Engineer: The target is a large polyvalent protein associated domain-containing protein from Bacteroidota.

Target sequence: MKIRIKGNSVRFRLTKTEVEELCSKGAIEEVTHFKNKPFAYAVKRTTKEGIHATFEQDAITLHVDERLLDGWNHNDKVGFDHAEKIDSETTLSILLEKDFVCLDERLEDQSDNYPNPKMESQY

Starting nanobody: QVQLVESGGGLVQAGDSLRLSCAASGRTTGIYEMGWFRQAPGKERERVASINWYDGSTDYADSVKGRFTISRDNAKRTLYLQMNTLKPEDTAVYYCAALDLDGKTYWGQGTQVTVSS

Computed backbone of the complex, before any changes:
Amino acid sequence: MKIRIKGNSVRFRLTKTEVEELCSKGAIEEVTHFKNKPFAYAVKRTTKEGIHATFEQDAITLHVDERLLDGWNHNDKVGFDHAEKIDSETTLSILLEKDFVCLDERLEDQSDNYPNPKMESQY
Amino acid sequence: QVQLVESGGGLVQAGDSLRLSCAASGRTTGIYEMGWFRQAPGKERERVASINWYDGSTDYADSVKGRFTISRDNAKRTLYLQMNTLKPEDTAVYYCAALDLDGKTYWGQGTQVTVSS
């Protein structure tokens, strides 16, 4: 699972197996260990409408409406976005998406990544 | 919903530069990624460059890396491809493409680029 923080934005990318775990078990979590404490980032199913982000106890969590996740492991939907207003001048951009195969060679293992939809040879 | 129109193709000499434009019209909300594809006669369509619409991150095919630059102008709803140091191998029809969050793909009609030696 990949997280990207850039300015007032957070982007989560999930591989095929991670989307399957989220849809079947209702959660997916990763932990990065620092000397003084762990940092966690997670996606969790909720009954609340929409997508919301929390930062509590050194953990970033996306809370995702169970209705949005219903069938996401089996459909062509790329992901979900939300612009969460924090205050009158501040908006948090949220993106949860499938992790797609890149164009160029990468050092990372992409065997569990989604094929790029624009490269479909089907009909 | 989204309509894409390419322009800026033409006939140029090897080593020249060319800039392609793609004007997007209609509903542009929920666009996840845009990119450029190309197809030479008798060859499969290949992905050339892409830009993520949320964070501006780019991805390039190895064959064009360092020569081509993808960019966008959100205010004009326009995608660009700056093509430098053109080679005869770059001769193709160039297509603009968009992918939305629902997984739908939209294609332009293409613009011809011809690079003579």
């Amino acid at each position: 699972m990949k997280i990207r923080i850039k300015g007032n934005s957070v982007r989560f990318r999930l591989t095929k197996t991670e989307v399957e775990e989220l849809c079947s078990k209702g959660a997916i979590e990763e932990v990065t260990h620092f000397k003084n404490k762990p940092f966690a980032y997670a996606v969790k199913r909720t009954t609340k409408e929409g997508i919301h982000a929390t930062f509590e106890q050194d953990a970033i969590t996306l809370h995702v409406d169970e209705r949005l996740l219903d069938g996401w492991n089996h459909n062509d939907k790329v992901g979900f976005d939300h612009a969460e207003k924090i205050d009158s001048e501040t908006t948090l951009s949220i993106l949860l998406e499938k992790d797609f195969v890149c164009l160029d060679e990468r050092l990372e293992d992409q065997s569990d990544n989604y094929p790029n939809p624009k490269m479909e040879s089907q009909y | 919903q989204v309509q894409l129109v390419e322009s800026g193709g033409g006939l140029v000499q090897a080593g020249d530069s060319l800039r392609l434009s793609c004007a997007a019209s209609g509903r542009t909300t929920g666009i996840y990624e845009m990119g450029w594809f190309r197809q030479a006669p008798g060859k499969e369509r290949e992905r050339v460059a892409s830009i993520n619409w949320y964070d501006g991150s780019t991805d390039y095919a190895d064959s064009v890396k360092g020569r081509f630059t993808i960019s966008r102008d959100n205010a004009k709803r326009t995608l660009y491809l700056q093509m430098n140091t053109l080679k005869p191998e770059d001769t193709a029809v160039y297509y603009c493409a968009a992918l939305d969050l629902d997984g739908k793909t939209y294609w332009g009609q293409g613009t011809q680029v011809t690079v003579s030696s």

Analyst: All structures and outcomes here are computed predictions, untested by experiment.

Engineer: Numbering each chain sequentially, would the nanobody mutant Ser57Glu+Asp59Glu be expected to bind less well than the start?

Analyst: No, it is predicted to bind better, and becomes the reference we build on. In CDR2, Ser57 only grazes the target, whereas Glu57 lies against target Arg4 and forms a salt bridge with Arg13. The pose shifts, and Glu59 loses Asp59's contacts, including a salt bridge to target Arg106. Adding acid beside the arginines plausibly helps, but neither substitution is isolated.

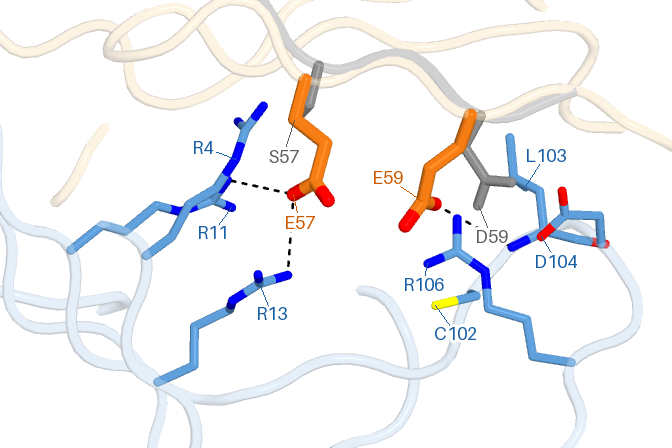
Ser57Glu+Asp59Glu, with old side chains gray, new ones orange and target residues blue, including Arg4, Arg13, Leu103 and Arg106. Throughout, dashed lines are the polar contacts of just the one model drawn; the discussion ignores those that don't recur across predictions.

Engineer: Does Asp55Glu+Asp102Gln make the modelled association less stable?

Analyst: No, predicted stability is about the same, so the reference stays. In a shifted pose, Glu55 keeps the salt bridges to target Arg4 and Arg11. CDR3's Gln102 gives up the one to target Lys77, suggesting that bridge is dispensable here.

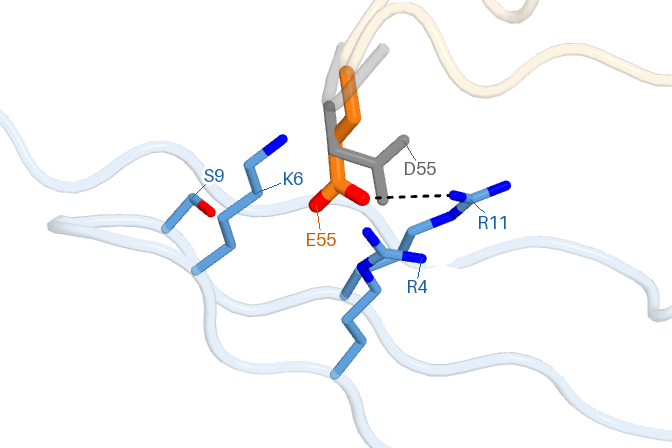
Asp55Glu beside target Arg4, Lys6, Ser9 and Arg11.

Engineer: What happens to predicted binding with Asp55Ser+Glu57Ser+Asp102Thr?

Analyst: It gets far weaker, with no reliable pose. The three acids removed pair with target Arg4, Arg11, Arg13 and Lys77 in the reference, so lost charge pairing is a likely cause.

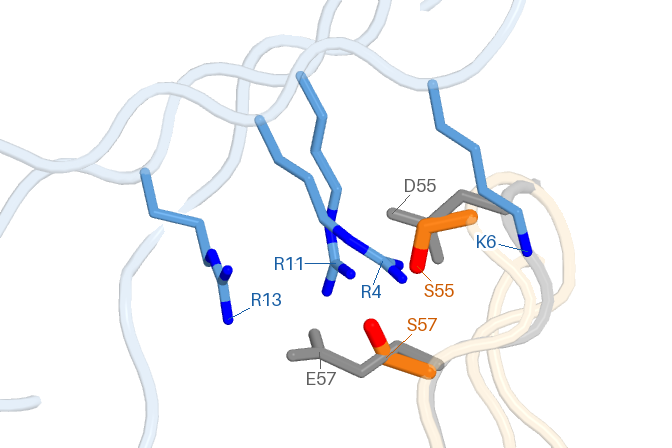
Asp55Ser+Glu57Ser laid onto the reference pose, with target Arg4, Arg11 and Arg13.

Engineer: Describe the change in predicted affinity from Tyr54Ser.

Analyst: Predicted affinity falls. CDR2's Tyr54 rests on target Asp81 and Leu95 and hydrogen-bonds to Asp81. Serine only brushes target Arg11 and Leu95, and seems too small to cover these strands.

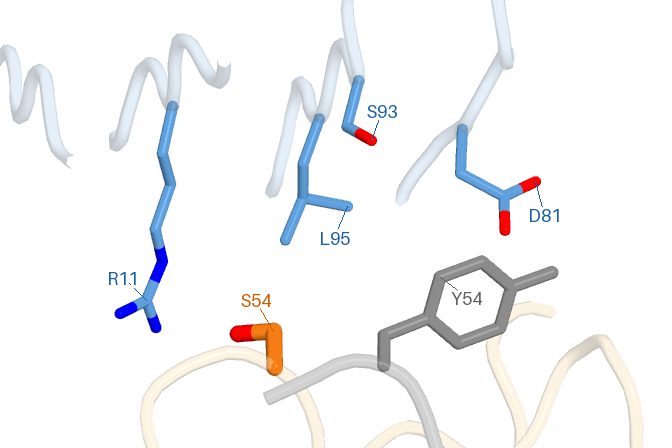
Tyr54Ser with target Arg11, Asp81, Ser93 and Leu95.

Engineer: Would Tyr54Phe+Glu59Tyr bind less well than the reference?

Analyst: Yes, less well in the prediction. The pose shifts, and Phe54, lacking the hydroxyl that bonds to target Asp81, settles on target Ser9 to Arg11 and Ser93 to Leu95. Tyr59 meets target Cys102 and Asp104, where Glu59 has no lasting contact. These contacts don't reveal which substitution hurts.

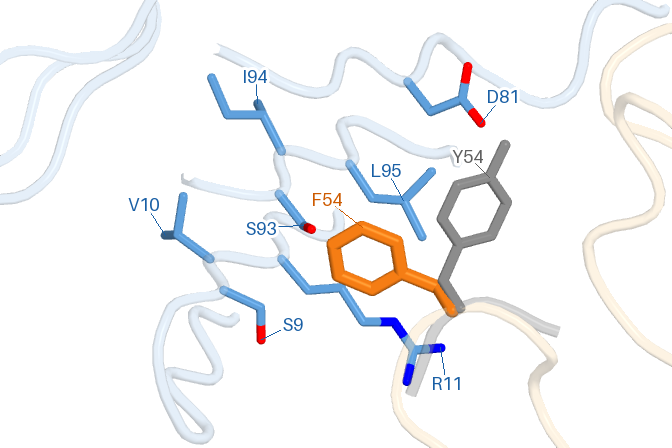
Tyr54Phe with target Ser9 to Arg11, Asp81 and Ser93 to Leu95.

Engineer: Does Tyr32Gly make the association less stable?

Analyst: Yes, the computed association is far less stable. CDR1's Tyr32 sits against target Val78 and Glu97 and hydrogen-bonds to Glu97. Glycine holds neither, and the binder shifts. Despite new contacts elsewhere, an anchor appears to be lost.

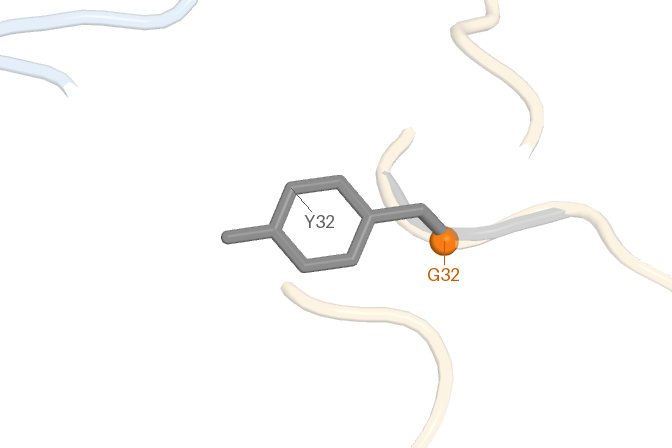
Tyr32Gly, with the old binder laid onto the new pose and no target residue near enough to draw.

Engineer: What happens to binding if we go with Asp55Asn?

Analyst: Predicted binding gets much weaker, and the binder cannot be placed with confidence. Asparagine is about aspartate's size but neutral, which points to the charge facing target Arg4 and Arg11 as what matters.

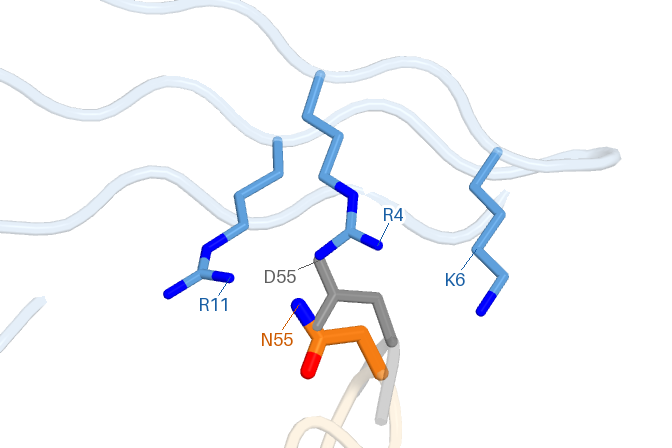
Asp55Asn with target Arg4, Lys6 and Arg11.

Engineer: How does predicted affinity change with Tyr32Phe+Asn52Leu+Asp55Ser?

Analyst: It falls steeply, leaving no trustworthy pose. The mutant removes the hydroxyl that bonds to target Glu97, puts a hydrophobic group in CDR2 near target Arg11, and drops Asp55's charge. That last loss might suffice, though the effects cannot be separated.

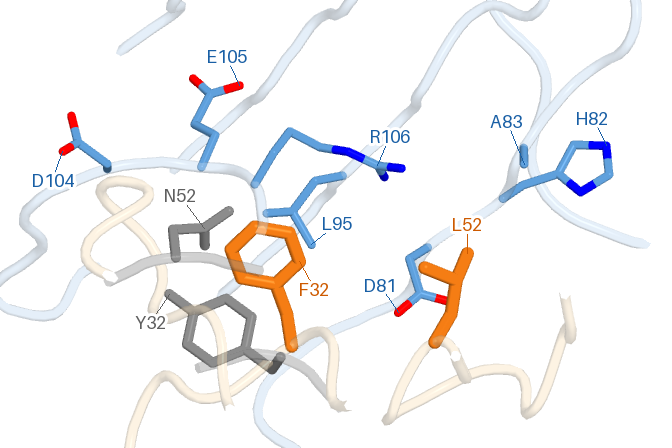
Tyr32Phe+Asn52Leu with target Asp81 to Ala83, Leu95 and Asp104 to Arg106.

Engineer: Would Glu59Ile+Leu99Tyr+Thr105Met bind less well than the reference?

Analyst: Yes, it is predicted to bind far less well. Ile59 gains target Cys102. In CDR3, Tyr99 keeps target Val78 and adds Pro117, while Met105 hardly reaches target Lys118. However, the pose shifts and binder Tyr32 loses its hydrogen bond to target Glu97, which may outweigh the added packing.

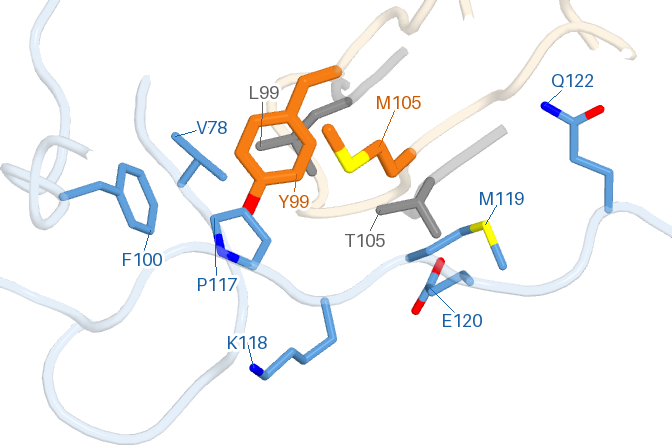
Leu99Tyr+Thr105Met with target Val78, Phe100, Pro117 and Lys118.

Engineer: Does Thr105Tyr make the association less stable?

Analyst: No, the modelled association becomes more stable, and this mutant is the new reference. Thr105 has no lasting contact, while tyrosine lies along the target loop at Pro117, Lys118 and Met119. Its ring probably spans a gap that threonine cannot. As the pose adjusts, binder Asp55 gains a backbone hydrogen bond to target Arg4, and binder Leu99 leaves target Val78.

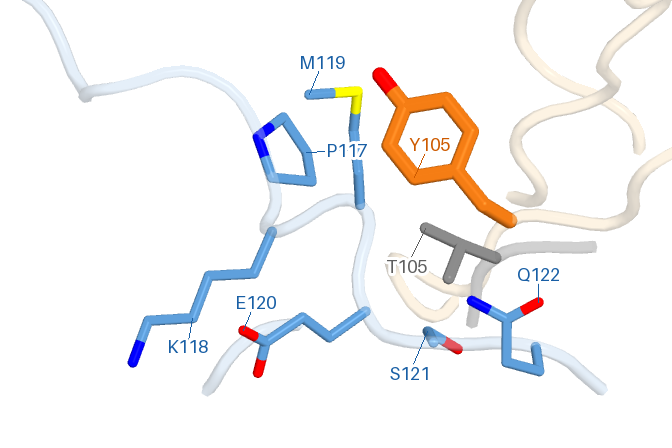
Thr105Tyr with target Pro117 through Gln122.

Engineer: What happens to binding with Asp100Trp+Leu101Gln?

Analyst: It is predicted to weaken sharply, with no dependable pose. In the reference, CDR3's Leu101 rests on target Gly79 and Asp81 and shares a backbone hydrogen bond with target Val78, which binder Asp100 only skims. A polar glutamine beside a bulky tryptophan may disturb that pairing.

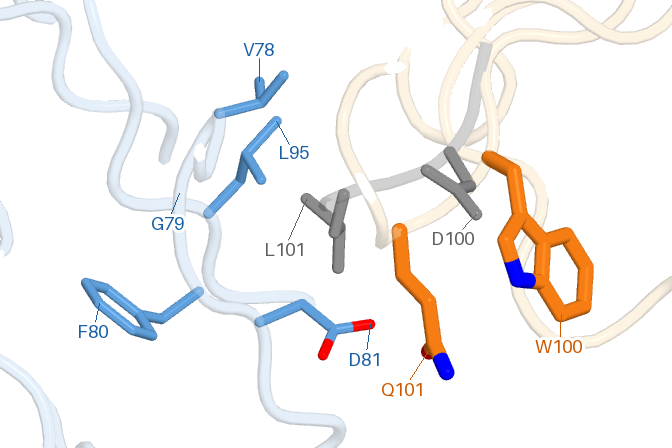
Asp100Trp+Leu101Gln laid onto the reference pose, with target Val78 to Asp81 and Leu95.

Engineer: Describe the change in predicted affinity from Glu59Leu+Asp100Val+Asp102His.

Analyst: It falls a long way, and no convincing pose emerges. In the current reference, Glu59 hydrogen-bonds to target Leu103's backbone, and Asp102 pairs with target Lys77. Losing these may contribute, as may a change in CDR3's shape from Val100.

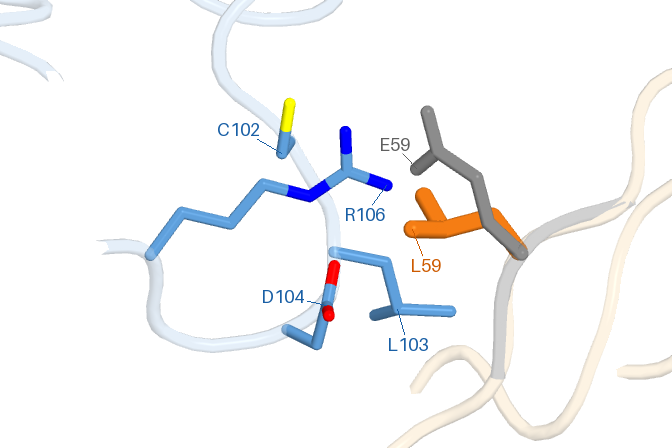
Glu59Leu laid onto the reference pose, with target Cys102, Leu103, Asp104 and Arg106.

Engineer: Would Leu101Phe bind less well than the reference?

Analyst: Yes, it is expected to bind less well. The ring keeps leucine's contacts and adds target Phe80 and Leu95. Elsewhere, binder Tyr32 leaves target Phe100, and binder Asp55 loses its backbone bond to target Arg4, so fitting the ring may carry a cost.

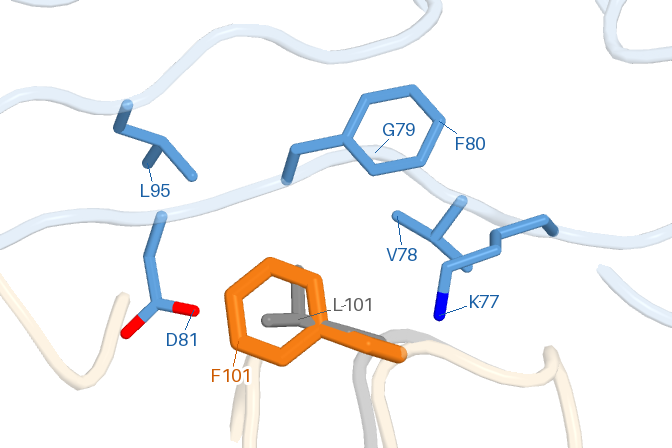
Leu101Phe with target Lys77 to Asp81 and Leu95.

Engineer: Does Asp55Trp+Glu57Asp+Gly103Asp make the association less stable?

Analyst: Yes, far less stable by prediction, with the pose uncertain. Tryptophan cannot replace Asp55's salt bridges, Asp57 shortens the acid reaching target Arg11 and Arg13, and Asp103 brings like charge near target Asp76. Any of these could hurt.

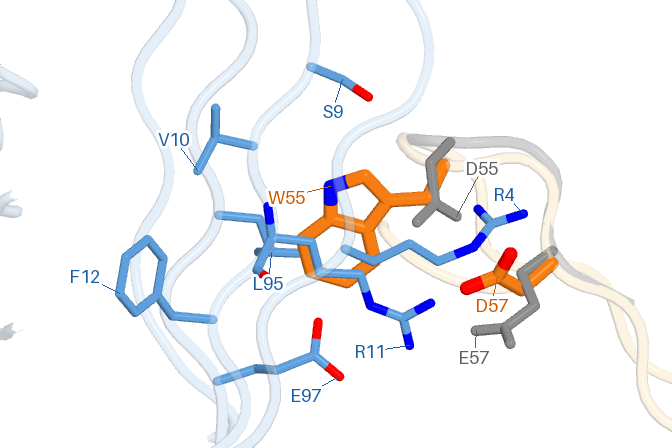
Asp55Trp+Glu57Asp laid onto the reference pose, with target Arg4, Arg11, Leu95 and Glu97.

Engineer: What happens to binding if we go with Gly103Trp?

Analyst: Modelled binding gets far weaker. CDR3's Gly103 lightly touches target Asp76, Val78 and Pro117, while tryptophan presses against them and target Phe100. The added contacts don't explain the drop; perhaps the loop needs glycine's flexibility or small size.

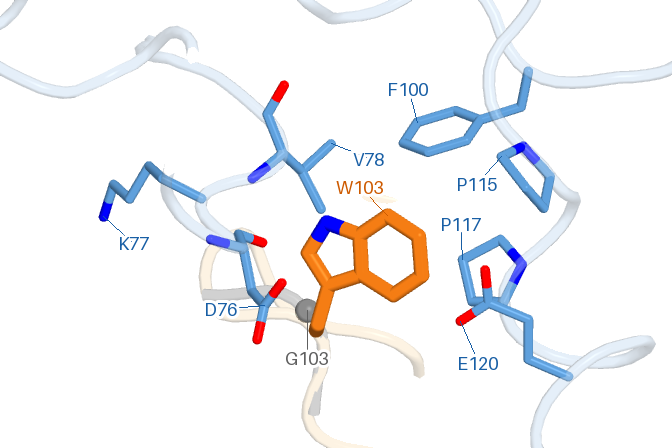
Gly103Trp with target Asp76, Val78, Phe100 and Pro117.

Engineer: Describe the change in predicted affinity from Ser50Ile+Tyr54Phe+Leu101Phe.

Analyst: Predicted affinity rises, making this the reference. CDR2's Ile50 reaches target Leu103, where serine holds nothing. Phe54 trades target Asp81 for the strands around Val10 and Ile94, while Phe101 adds packing against target Val78, Phe80 and Leu95. Binder framework Arg47 gains target Asn116, Met119 and a hydrogen bond to Pro117's backbone. Both phenylalanines appear in earlier losing mutants, so the gain may come from Ile50, from the two rings sharing target Leu95, or both.

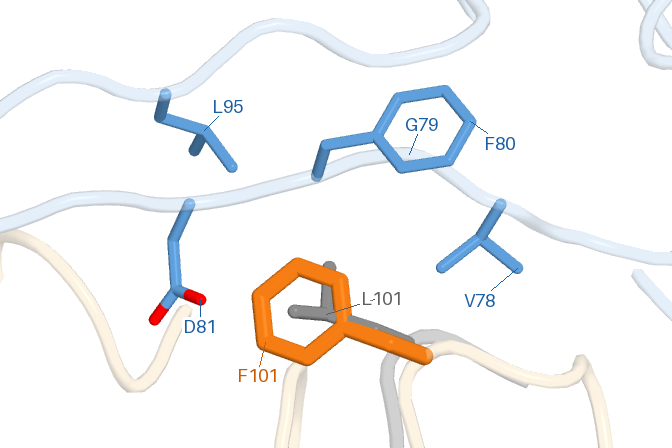
Leu101Phe with target Val78 to Asp81 and Leu95.

Engineer: Would Tyr32Gly+Gly103Leu+Lys104His bind less well than the reference?

Analyst: Yes, far less well in the prediction, which yields no credible pose. Tyr32Gly, already damaging alone, removes the ring lying on target Val78, Glu97 and Phe100. Bulk at binder position 103 and replacing Lys104, which touches target Gln122, may add to the loss.

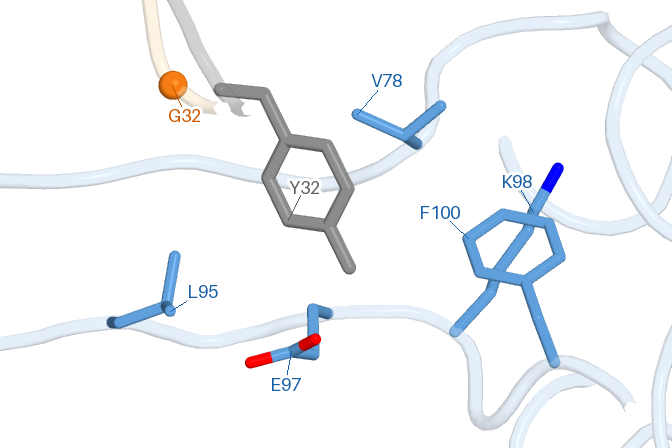
Tyr32Gly laid onto the reference pose, with target Val78, Glu97 and Phe100.

Engineer: Which design comes out best overall?

Analyst: The one carrying Ser50Ile+Tyr54Phe+Ser57Glu+Asp59Glu+Leu101Phe+Thr105Tyr. It is predicted to bind far better than the start, with a confidently modelled interface.

Final sequence: QVQLVESGGGLVQAGDSLRLSCAASGRTTGIYEMGWFRQAPGKERERVAIINWFDGETEYADSVKGRFTISRDNAKRTLYLQMNTLKPEDTAVYYCAALDFDGKYYWGQGTQVTVSS

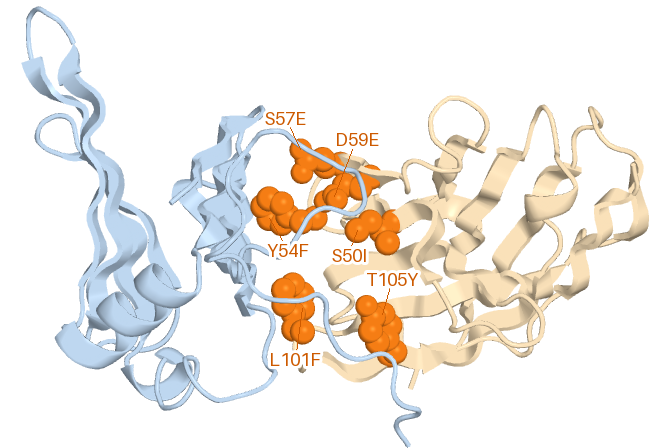
The final complex, with the target pale blue, the binder pale orange and side chains that differ from the start as orange spheres.

Engineer: What does this target want from a binder?

Analyst: The predictions favor acids at binder positions 55 and 57, facing target Arg4, Arg11 and Arg13; either aspartate or glutamate appears to serve at 55. They favor tyrosine at 32, bonding to target Glu97, and at 105, covering target Pro117 to Met119. They also favor a hydrophobic set taken together: Ile50 on target Leu103, and Phe54 and Phe101 around target Leu95, with position 101's backbone bonded to target Val78.

They argue against neutralizing binder Asp55, shrinking the rings at 32 or 54, or putting bulk at Gly103. Extra contact alone is a poor guide, since larger side chains can touch more of this target while predicted binding weakens.